Target, O-acetyl-ADP-ribose deacetylase: MNPRIKLLRGDITKIAAGAIVNAANGSLLGGGGVDGAIHRAAGPGLLAECRTLGGCETGKAKLTKGYNLPAPYVIHAVGPVWRGGTGGEEALLAGAYRSALDLAAENGIRSVAFPNISTGVYGYPKDKAAAVAIRTVSNFLDGHPEMDKVIFVCFDEDNHRLYERRLGG

Starting binder, a 70-residue minibinder: RKFKDLPLEQKIDFLGYAGANIASKDEDEREALARKIREMSGLTKEEADEQIKYFREHPEEVEKYFEEFQ

Folding the sequences together gives this model.
């Protein structure tokens, strides 16, 4: 296991990393699940800033302040809706992770916490998504010694077990 | 059945999917999002399409609902 990769079971809104990643939709205007939890914890300023961004393409990410969150920044990453695996979903999911990491590096952010992206109502199979997430983060870290830590924060036990298994636990 | 009749948690999910649908430039992605709206809400295709059309024509309502739900 890469010593800079951490795995936690818990609530990403409580994590004091340099940035937390939001599993956002393309409007950037909120939603259910972790998206809703982040907006509620951050307070109304987050939605106000998101309104100014003009949305975000699937496979991309955008940066905002963290407002009332312990993390000073939020990176809003948009993963794909699962369509059976033939619509480029793997590349789009990898793109969402890489775009978030690139934004972190560009802004001098040295620790980033990720939720599970696209595995909720968007329907990406959890094991497949974990493989993409871990591969993308591992590849990024190999090329970026300036990144101190990436944390995978799993809300549910199923995702946590899949990540634990793949990370060598 | 209409958006206003949905439970609060489903309204939040609906607005997220509708907002994403409106923002998308990819027709296949828009259709996938519309299917998720139907699955989570139990609306017919016609009911869901009508509600999505409403929010496309009134995008300020999406923002107002999310502000209200904060």
């Amino acid at each position: 296991m890469n010593p800079r990769i951490k795995l936690l079971r818990g609530d990403i809104t409580k994590i004091a990393a340099g940035a937390i990643v939001n599993a956002a939709n393309g409007s950037l205007l909120g939603g259910g699940g972790v998206d809703g939890a982040i907006h509620r914890a951050a307070g109304p300023g987050l939605l106000a800033e998101c309104r100014t961004l003009g949305g975000c393409e699937t496979g991309k990410a955008k940066l905002t302040k963290g407002y009332n969150l312990p993390a000073p920044y939020v990176i809003h990453a948009v993963g794909p809706v699962w369509r059976g695996g033939t619509g480029g979903e793997e590349a789009l999911l990898a793109g969402a992770y890489r775009s978030a990491l690139d934004l972190a590096a560009e802004n001098g952010i040295r620790s980033v916490a990720f939720p599970n992206i696209s595995t909720g109502v968007y329907g990406y199979p959890k094991d497949k998504a974990a493989a993409v997430a871990i591969r993308t983060v591992s590849n990024f870290l190999d090329g970026h010694p300036e990144m101190d830590k990436v944390i995978f924060v799993c809300f549910d036990e199923d995702n946590h077990r899949l990540y634990e298994r793949r990370l060598g636990g | 059945r209409k958006f206003k009749d949905l439970p609060l948690e489903q309204k939040i999910d609906f607005l997220g999917y509708a907002g994403a649908n409106i923002a998308s430039k990819d027709e296949d992605e828009r259709e996938a999002l519309a299917r998720k709206i139907r699955e989570m809400s139990g609306l017919t295709k016609e009911e869901a399409d009508e509600q999505i059309k409403y929010f496309r024509e009134h995008p300020e309502e999406v923002e107002k609902y999310f502000e209200e739900f904060q």

The target site is mostly loops, including a glycine-rich stretch from Asn25 to Gly33, Thr58, Val81 to Arg83, and Val121 to Gly123. Helical residues such as His39, Leu47 and Arg51 complete it. The binder engages it through helices 1, 2 and 4 and serves as the first incumbent, the best design so far. All structures and binding effects here are computed, not measured.

## Design 1

With p.Glu29Asn and p.Glu63Gln, the design ranks lower than the incumbent. Binder Glu29 (helix 2) hydrogen-bonds to target Thr58, while Glu63 (helix 4) lies against target Leu29 and forms a salt bridge with Arg51. Both charges disappear and no reliable placement emerges, so the loss cannot be assigned to either edit.

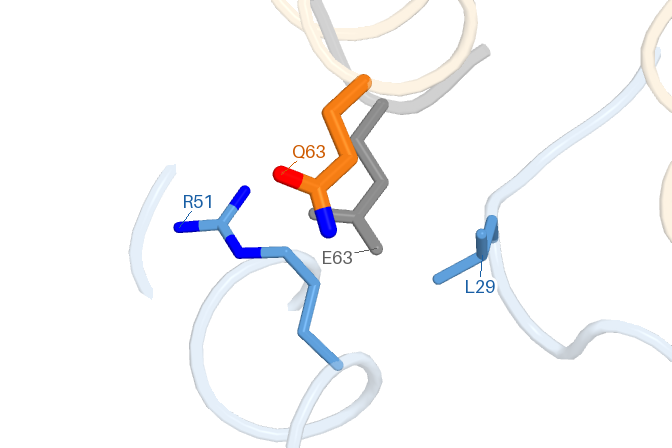
p.Glu63Gln near target Leu29 and Arg51, with the old side chain gray, the new one orange and target residues blue. Throughout, dashed lines are the polar contacts of just the one model drawn; the text follows the consensus of the predictions, so the two can differ.

## Design 2

On its own, p.Glu63Asp reduces predicted binding, and the binder's position becomes uncertain. Aspartate keeps the charge but is one carbon shorter, so it may reach target Leu29 and Arg51 less well.

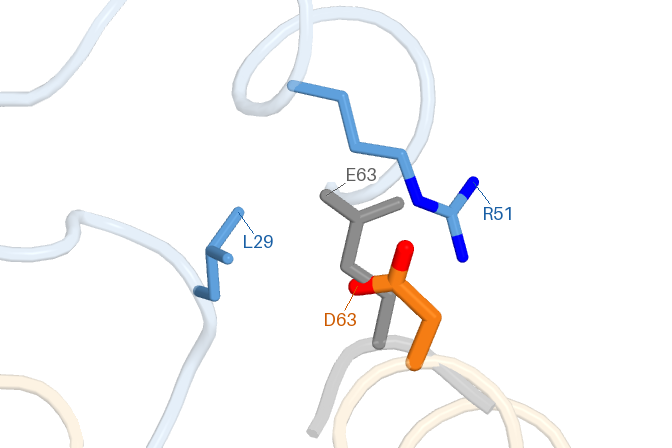
p.Glu63Asp beside target Leu29 and Arg51.

## Design 3

The calculation disfavors p.Leu33Pro with p.Gln70Met. Binder Leu33 rests against target Val81 and Tyr122, whereas terminal Gln70 only grazes target His39, Gly43 and Leu47. The variant has no dependable docking. Proline could disrupt helix 2, though its effect is not isolated.

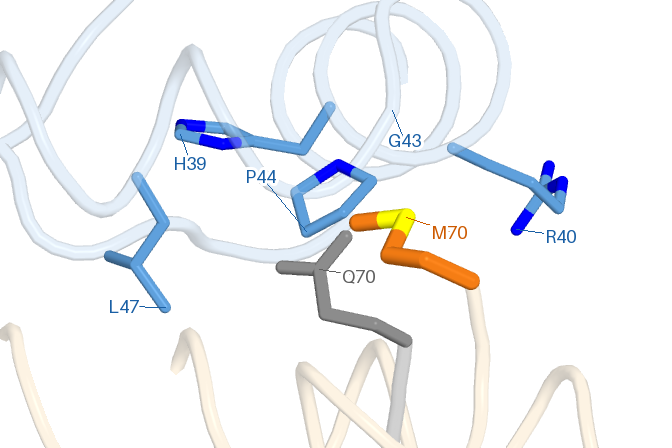
p.Gln70Met near target His39, Gly43 and Leu47.

## Design 4

Predicted affinity is lower with p.Glu29Ala and p.Arg35Phe, both in helix 2. Alanine cannot make the side-chain hydrogen bond to target Thr58, and binder Arg35 has no consistent contact to lose. With the variant's placement unresolved, either edit could be responsible.

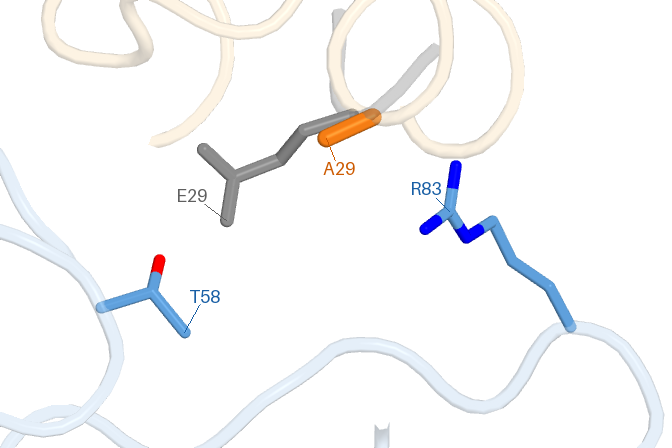
p.Glu29Ala with target Thr58 and Arg83.

## Design 5

Together, p.Asp13Tyr, p.Ala23Leu and p.Glu63Asp rank lower. In helix 1, binder Asp13 skims target Gly32, and Ala23 skims target Gly26 and Ser27. The bulkier replacements do not rescue the already disfavored Asp63, and the binding mode is unclear.

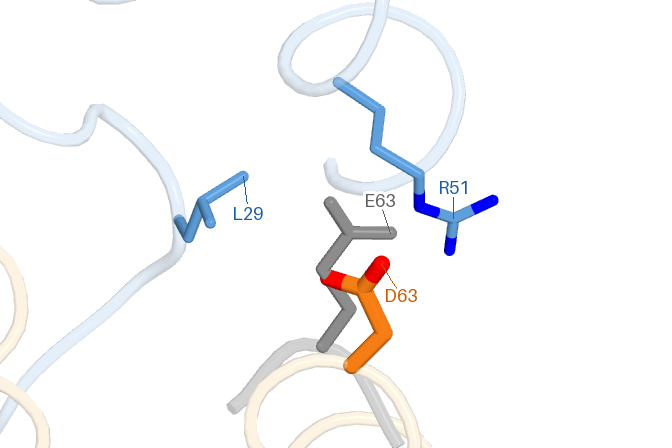
p.Glu63Asp by target Leu29 and Arg51, with the variant overlaid on the earlier pose.

## Design 6

The pair p.Gly19Gln and p.Phe66His is predicted to be damaging. Binder Gly19 (helix 1) lightly meets target Ser27, and Phe66 (helix 4) covers target Leu29, Gly30 and Gly31. Glutamine may crowd the loop, or histidine may be too polar, but no trustworthy pose distinguishes these possibilities.

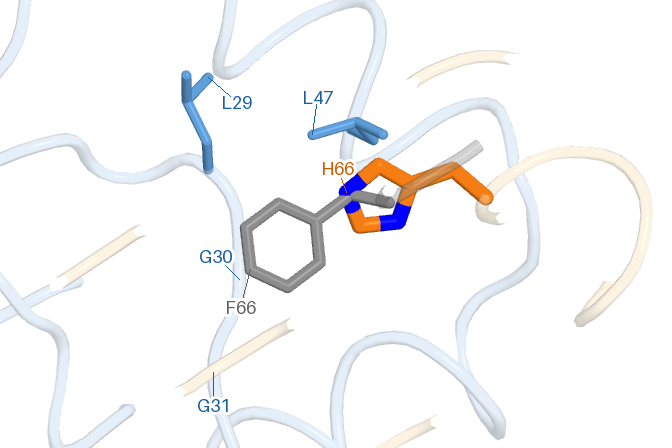
p.Phe66His near target Leu29, Gly30 and Gly31.

## Design 7

Combining p.Tyr17Phe, p.Phe66Met and p.Phe69Leu greatly improves predicted binding. Binder residue 17 (helix 1) sheds its hydroxyl and stays against target Val121 and Tyr122. Met66 contacts only target Gly30, residue 69 (helix 4) has no stable contact before or after, and Gln70 now settles against target His39.

A less polar residue 17 and a flexible residue 66 may fit better, but neither is isolated. All three edits carry forward in the new incumbent.

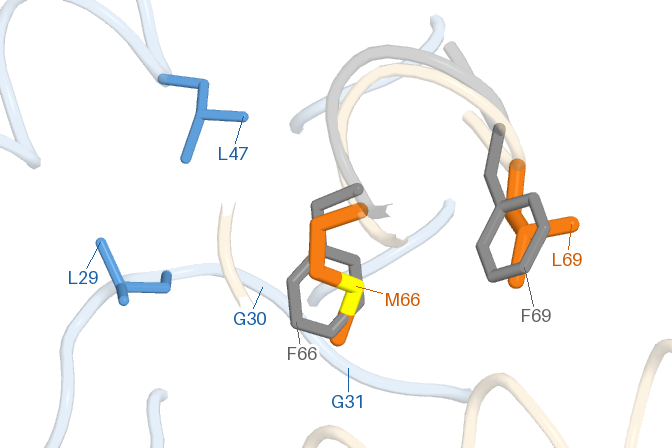
p.Phe66Met and p.Phe69Leu with target Leu29, Gly30, Gly31 and Leu47.

## Design 8

The single edit p.Met66Tyr ranks lower. Tyrosine extends the contact from target Gly30 to Leu29 and Gly31 and hydrogen-bonds to the Gly30 backbone, yet binder Gln70 loses target His39. The rigid ring may shift the end of helix 4, at a cost its added contacts do not repay.

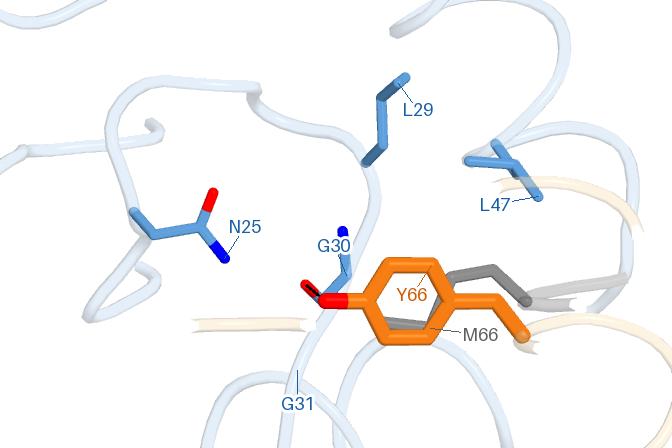
p.Met66Tyr against target Leu29, Gly30 and Gly31.

## Design 9

Predicted affinity is much lower after p.Asp13Phe. Binder Asp13 only brushes target Gly32, and the variant cannot be placed reliably. So slight a contact does not explain the loss, although there may be little room for a ring here.

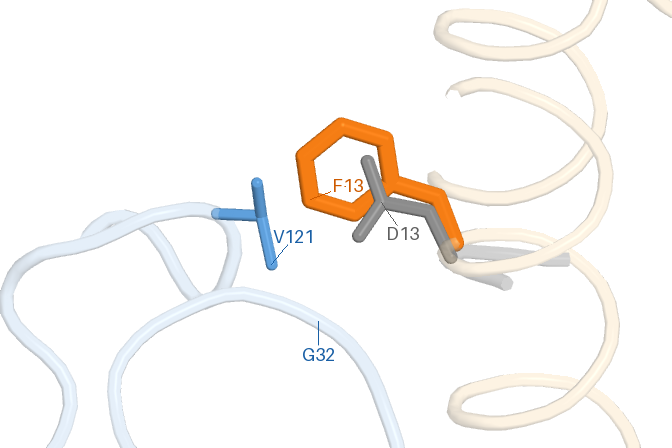
p.Asp13Phe near target Gly32 and Val121, with the variant overlaid on the earlier pose.

## Design 10

The set p.Phe17Tyr, p.Glu27Thr and p.Glu29Lys is strongly disfavored by the calculation. It restores the hydroxyl beside target Val121 and Tyr122, replaces a helix 2 residue with no lasting contact, and reverses the charge facing target Thr58. The resulting geometry is uncertain, and the effects cannot be separated.

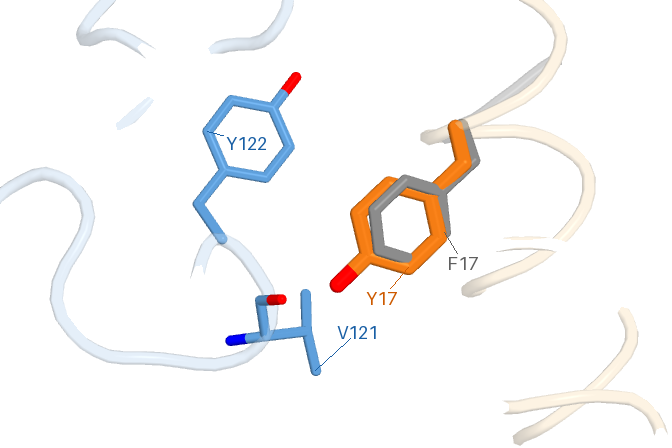
p.Phe17Tyr by target Val121 and Tyr122, with the variant overlaid on the earlier pose.

## Design 11

With p.Ala20Phe and p.Lys36Tyr, predicted binding is sharply reduced. Binder Ala20 (helix 1) sits against target Asn25, while Lys36 (helix 2) lightly touches target Val81 and Val121 to Gly123. No convincing complex forms, perhaps because one or both rings crowd these loops.

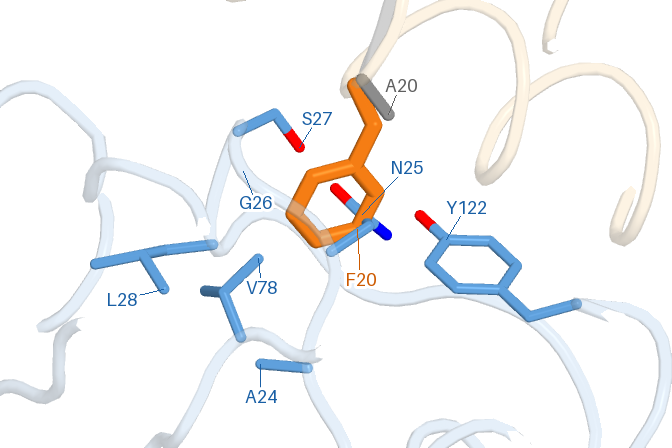
p.Ala20Phe near target Asn25, Gly26 and Ser27, with the variant overlaid on the earlier pose.

## Design 12

The design bearing p.Asp26Gln and p.Ala32Gly ranks lower. The salt bridge from binder loop residue Asp26 to target Arg83 fades to a marginal contact. In helix 2, glycine gives up the contacts Ala32 makes with target Val81 and Arg83. Either loss could matter.

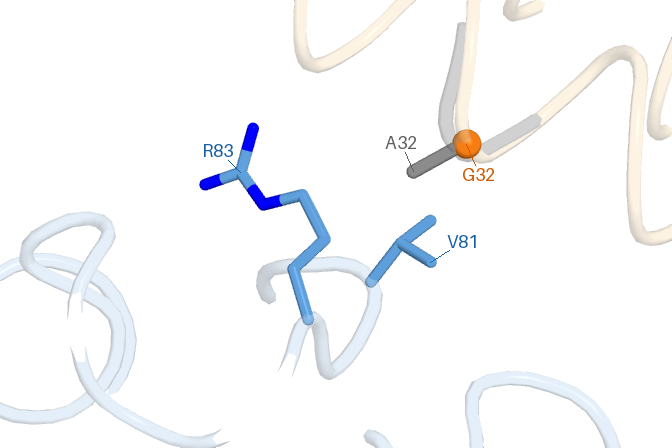
p.Ala32Gly beside target Val81 and Arg83.

## Design 13

Reverting through p.Phe17Tyr and p.Met66Phe is predicted to be highly damaging. Binder Tyr17 still meets target Val121 and Tyr122, and Phe66 again spans target Leu29 to Gly31, but Gln70 leaves target His39. Since Leu69 remains, the gain in design 7 probably depends on position 17, position 66 or both.

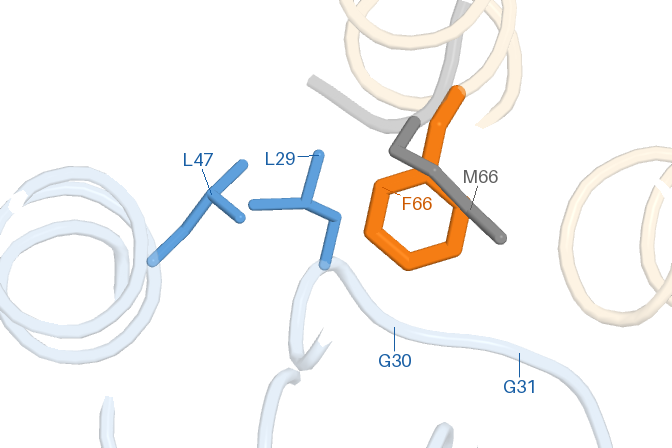
p.Met66Phe against target Leu29, Gly30 and Gly31.

## Design 14

The edit p.Glu63Ile is predicted to be advantageous. Isoleucine gives up the salt bridge but keeps contact with target Leu29 and Arg51. Given the result with aspartate, nonpolar contact with the leucine and the arginine's carbon chain seems to matter more than charge. This design becomes the incumbent.

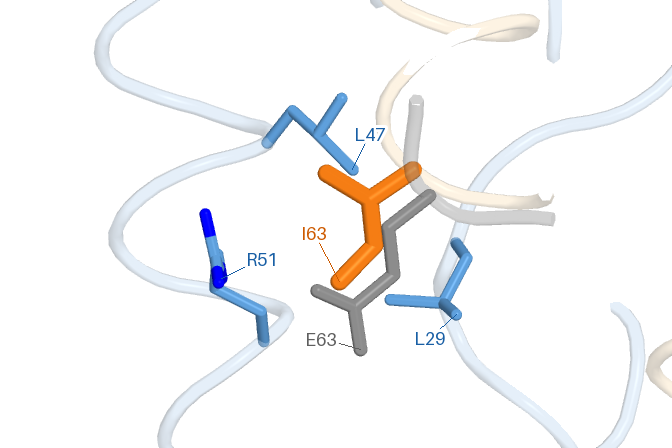
p.Glu63Ile among target Leu29, Leu47 and Arg51.

## Design 15

Taken together, p.Lys36His, p.Val62Ile and p.Gln70Glu rank far lower. The binder adopts a different pose, with residue 36 moving from target Val81 to Val121. Binder residue 62 (helix 4) loses its faint contact with target Leu29, and residue 70 loses target His39. The rearrangement obscures which edit is responsible.

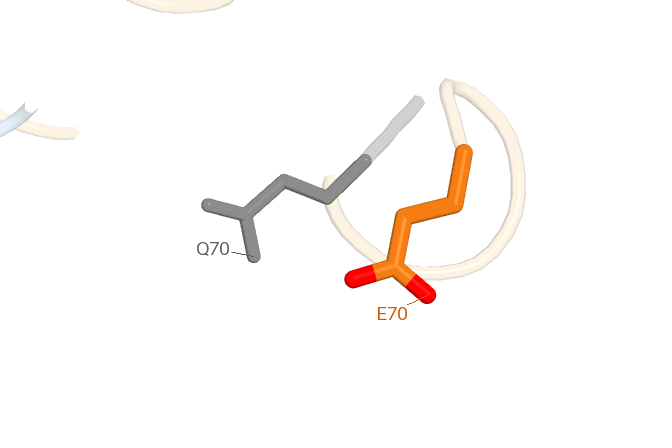
p.Gln70Glu, with the old binder overlaid on the new pose and no target residue close enough to draw.

## Design 16

The edits p.Ile12Val and p.Glu67Lys are predicted to be tolerated, ranking about level with the incumbent. The smaller Val12 (helix 1) still contacts target Gly31. Binder Glu67 (helix 4) only skirts target Leu47 and Arg51, while lysine puts a like charge near that arginine. A new contact between binder Met66 and target Leu29 may offset the repulsion. Neither edit is kept.

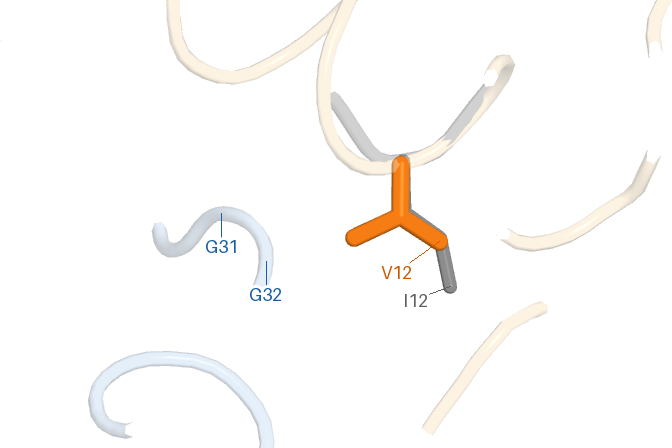
p.Ile12Val beside target Gly31 and Gly32.

## Design 17

Predicted affinity is much higher with p.Phe17Leu and p.Asn21His, both in helix 1. Like phenylalanine, leucine nestles against target Val121 and Tyr122, while binder residue 21 has no persistent contact in either form. The smaller side chain may fit better, but the contacts do not explain the gain or apportion it. Both edits are kept.

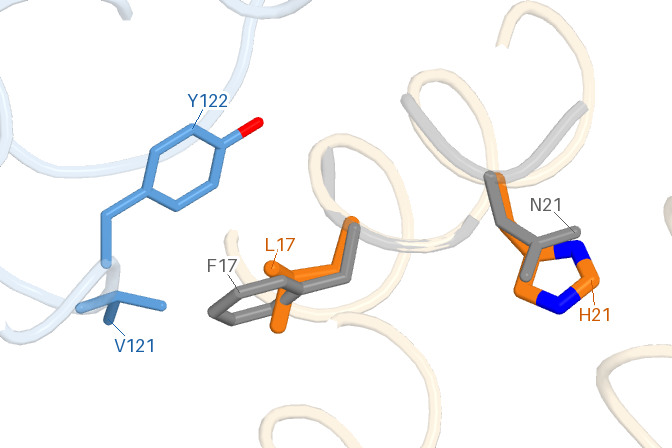
p.Phe17Leu and p.Asn21His with target Val121 and Tyr122.

## What the target wants

Design 17 is the best overall: RKFKDLPLEQKIDFLGLAGAHIASKDEDEREALARKIREMSGLTKEEADEQIKYFREHPEEVIKYMEELQ

It carries p.Tyr17Leu, p.Asn21His, p.Glu63Ile, p.Phe66Met and p.Phe69Leu, ranks far above the start, and has a confidently predicted interface.

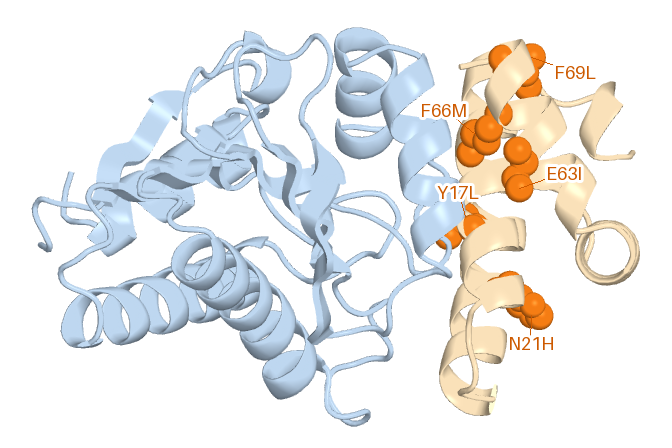
The final complex, with the target pale blue, the binder pale orange and side chains that differ from the start as orange spheres.

The predictions favor aliphatic side chains at three binder positions: Leu17 against target Val121 and Tyr122, Ile63 against target Leu29 and Arg51, and Met66 against target Gly30. Single edits support the choices at 63 and 66, whereas Leu17 appears only alongside His21.

Small residues line the target's Asn25 to Ser27 loop, with binder Ala20, Ala23 and a backbone hydrogen bond from Gly16. Binder Ile12 covers target Gly31, and Ala32, Leu33 and Lys36 gather around target Val81. Polar side chains pair binder Glu29 with target Thr58, Glu67 with target Arg51, and Gln70 with target His39. These contacts are retained, though not individually tested.

The calculations argue against Asp63, Phe13 and Tyr66 in the binder. On weaker evidence from combined edits, they also disfavor other rings at 66, Tyr17, rings at 20 or 36, Pro33, and replacing Glu29 or the Asp26 and Ala32 pair. Overall, they favor compact or flexible nonpolar side chains over added aromatic bulk against these loops.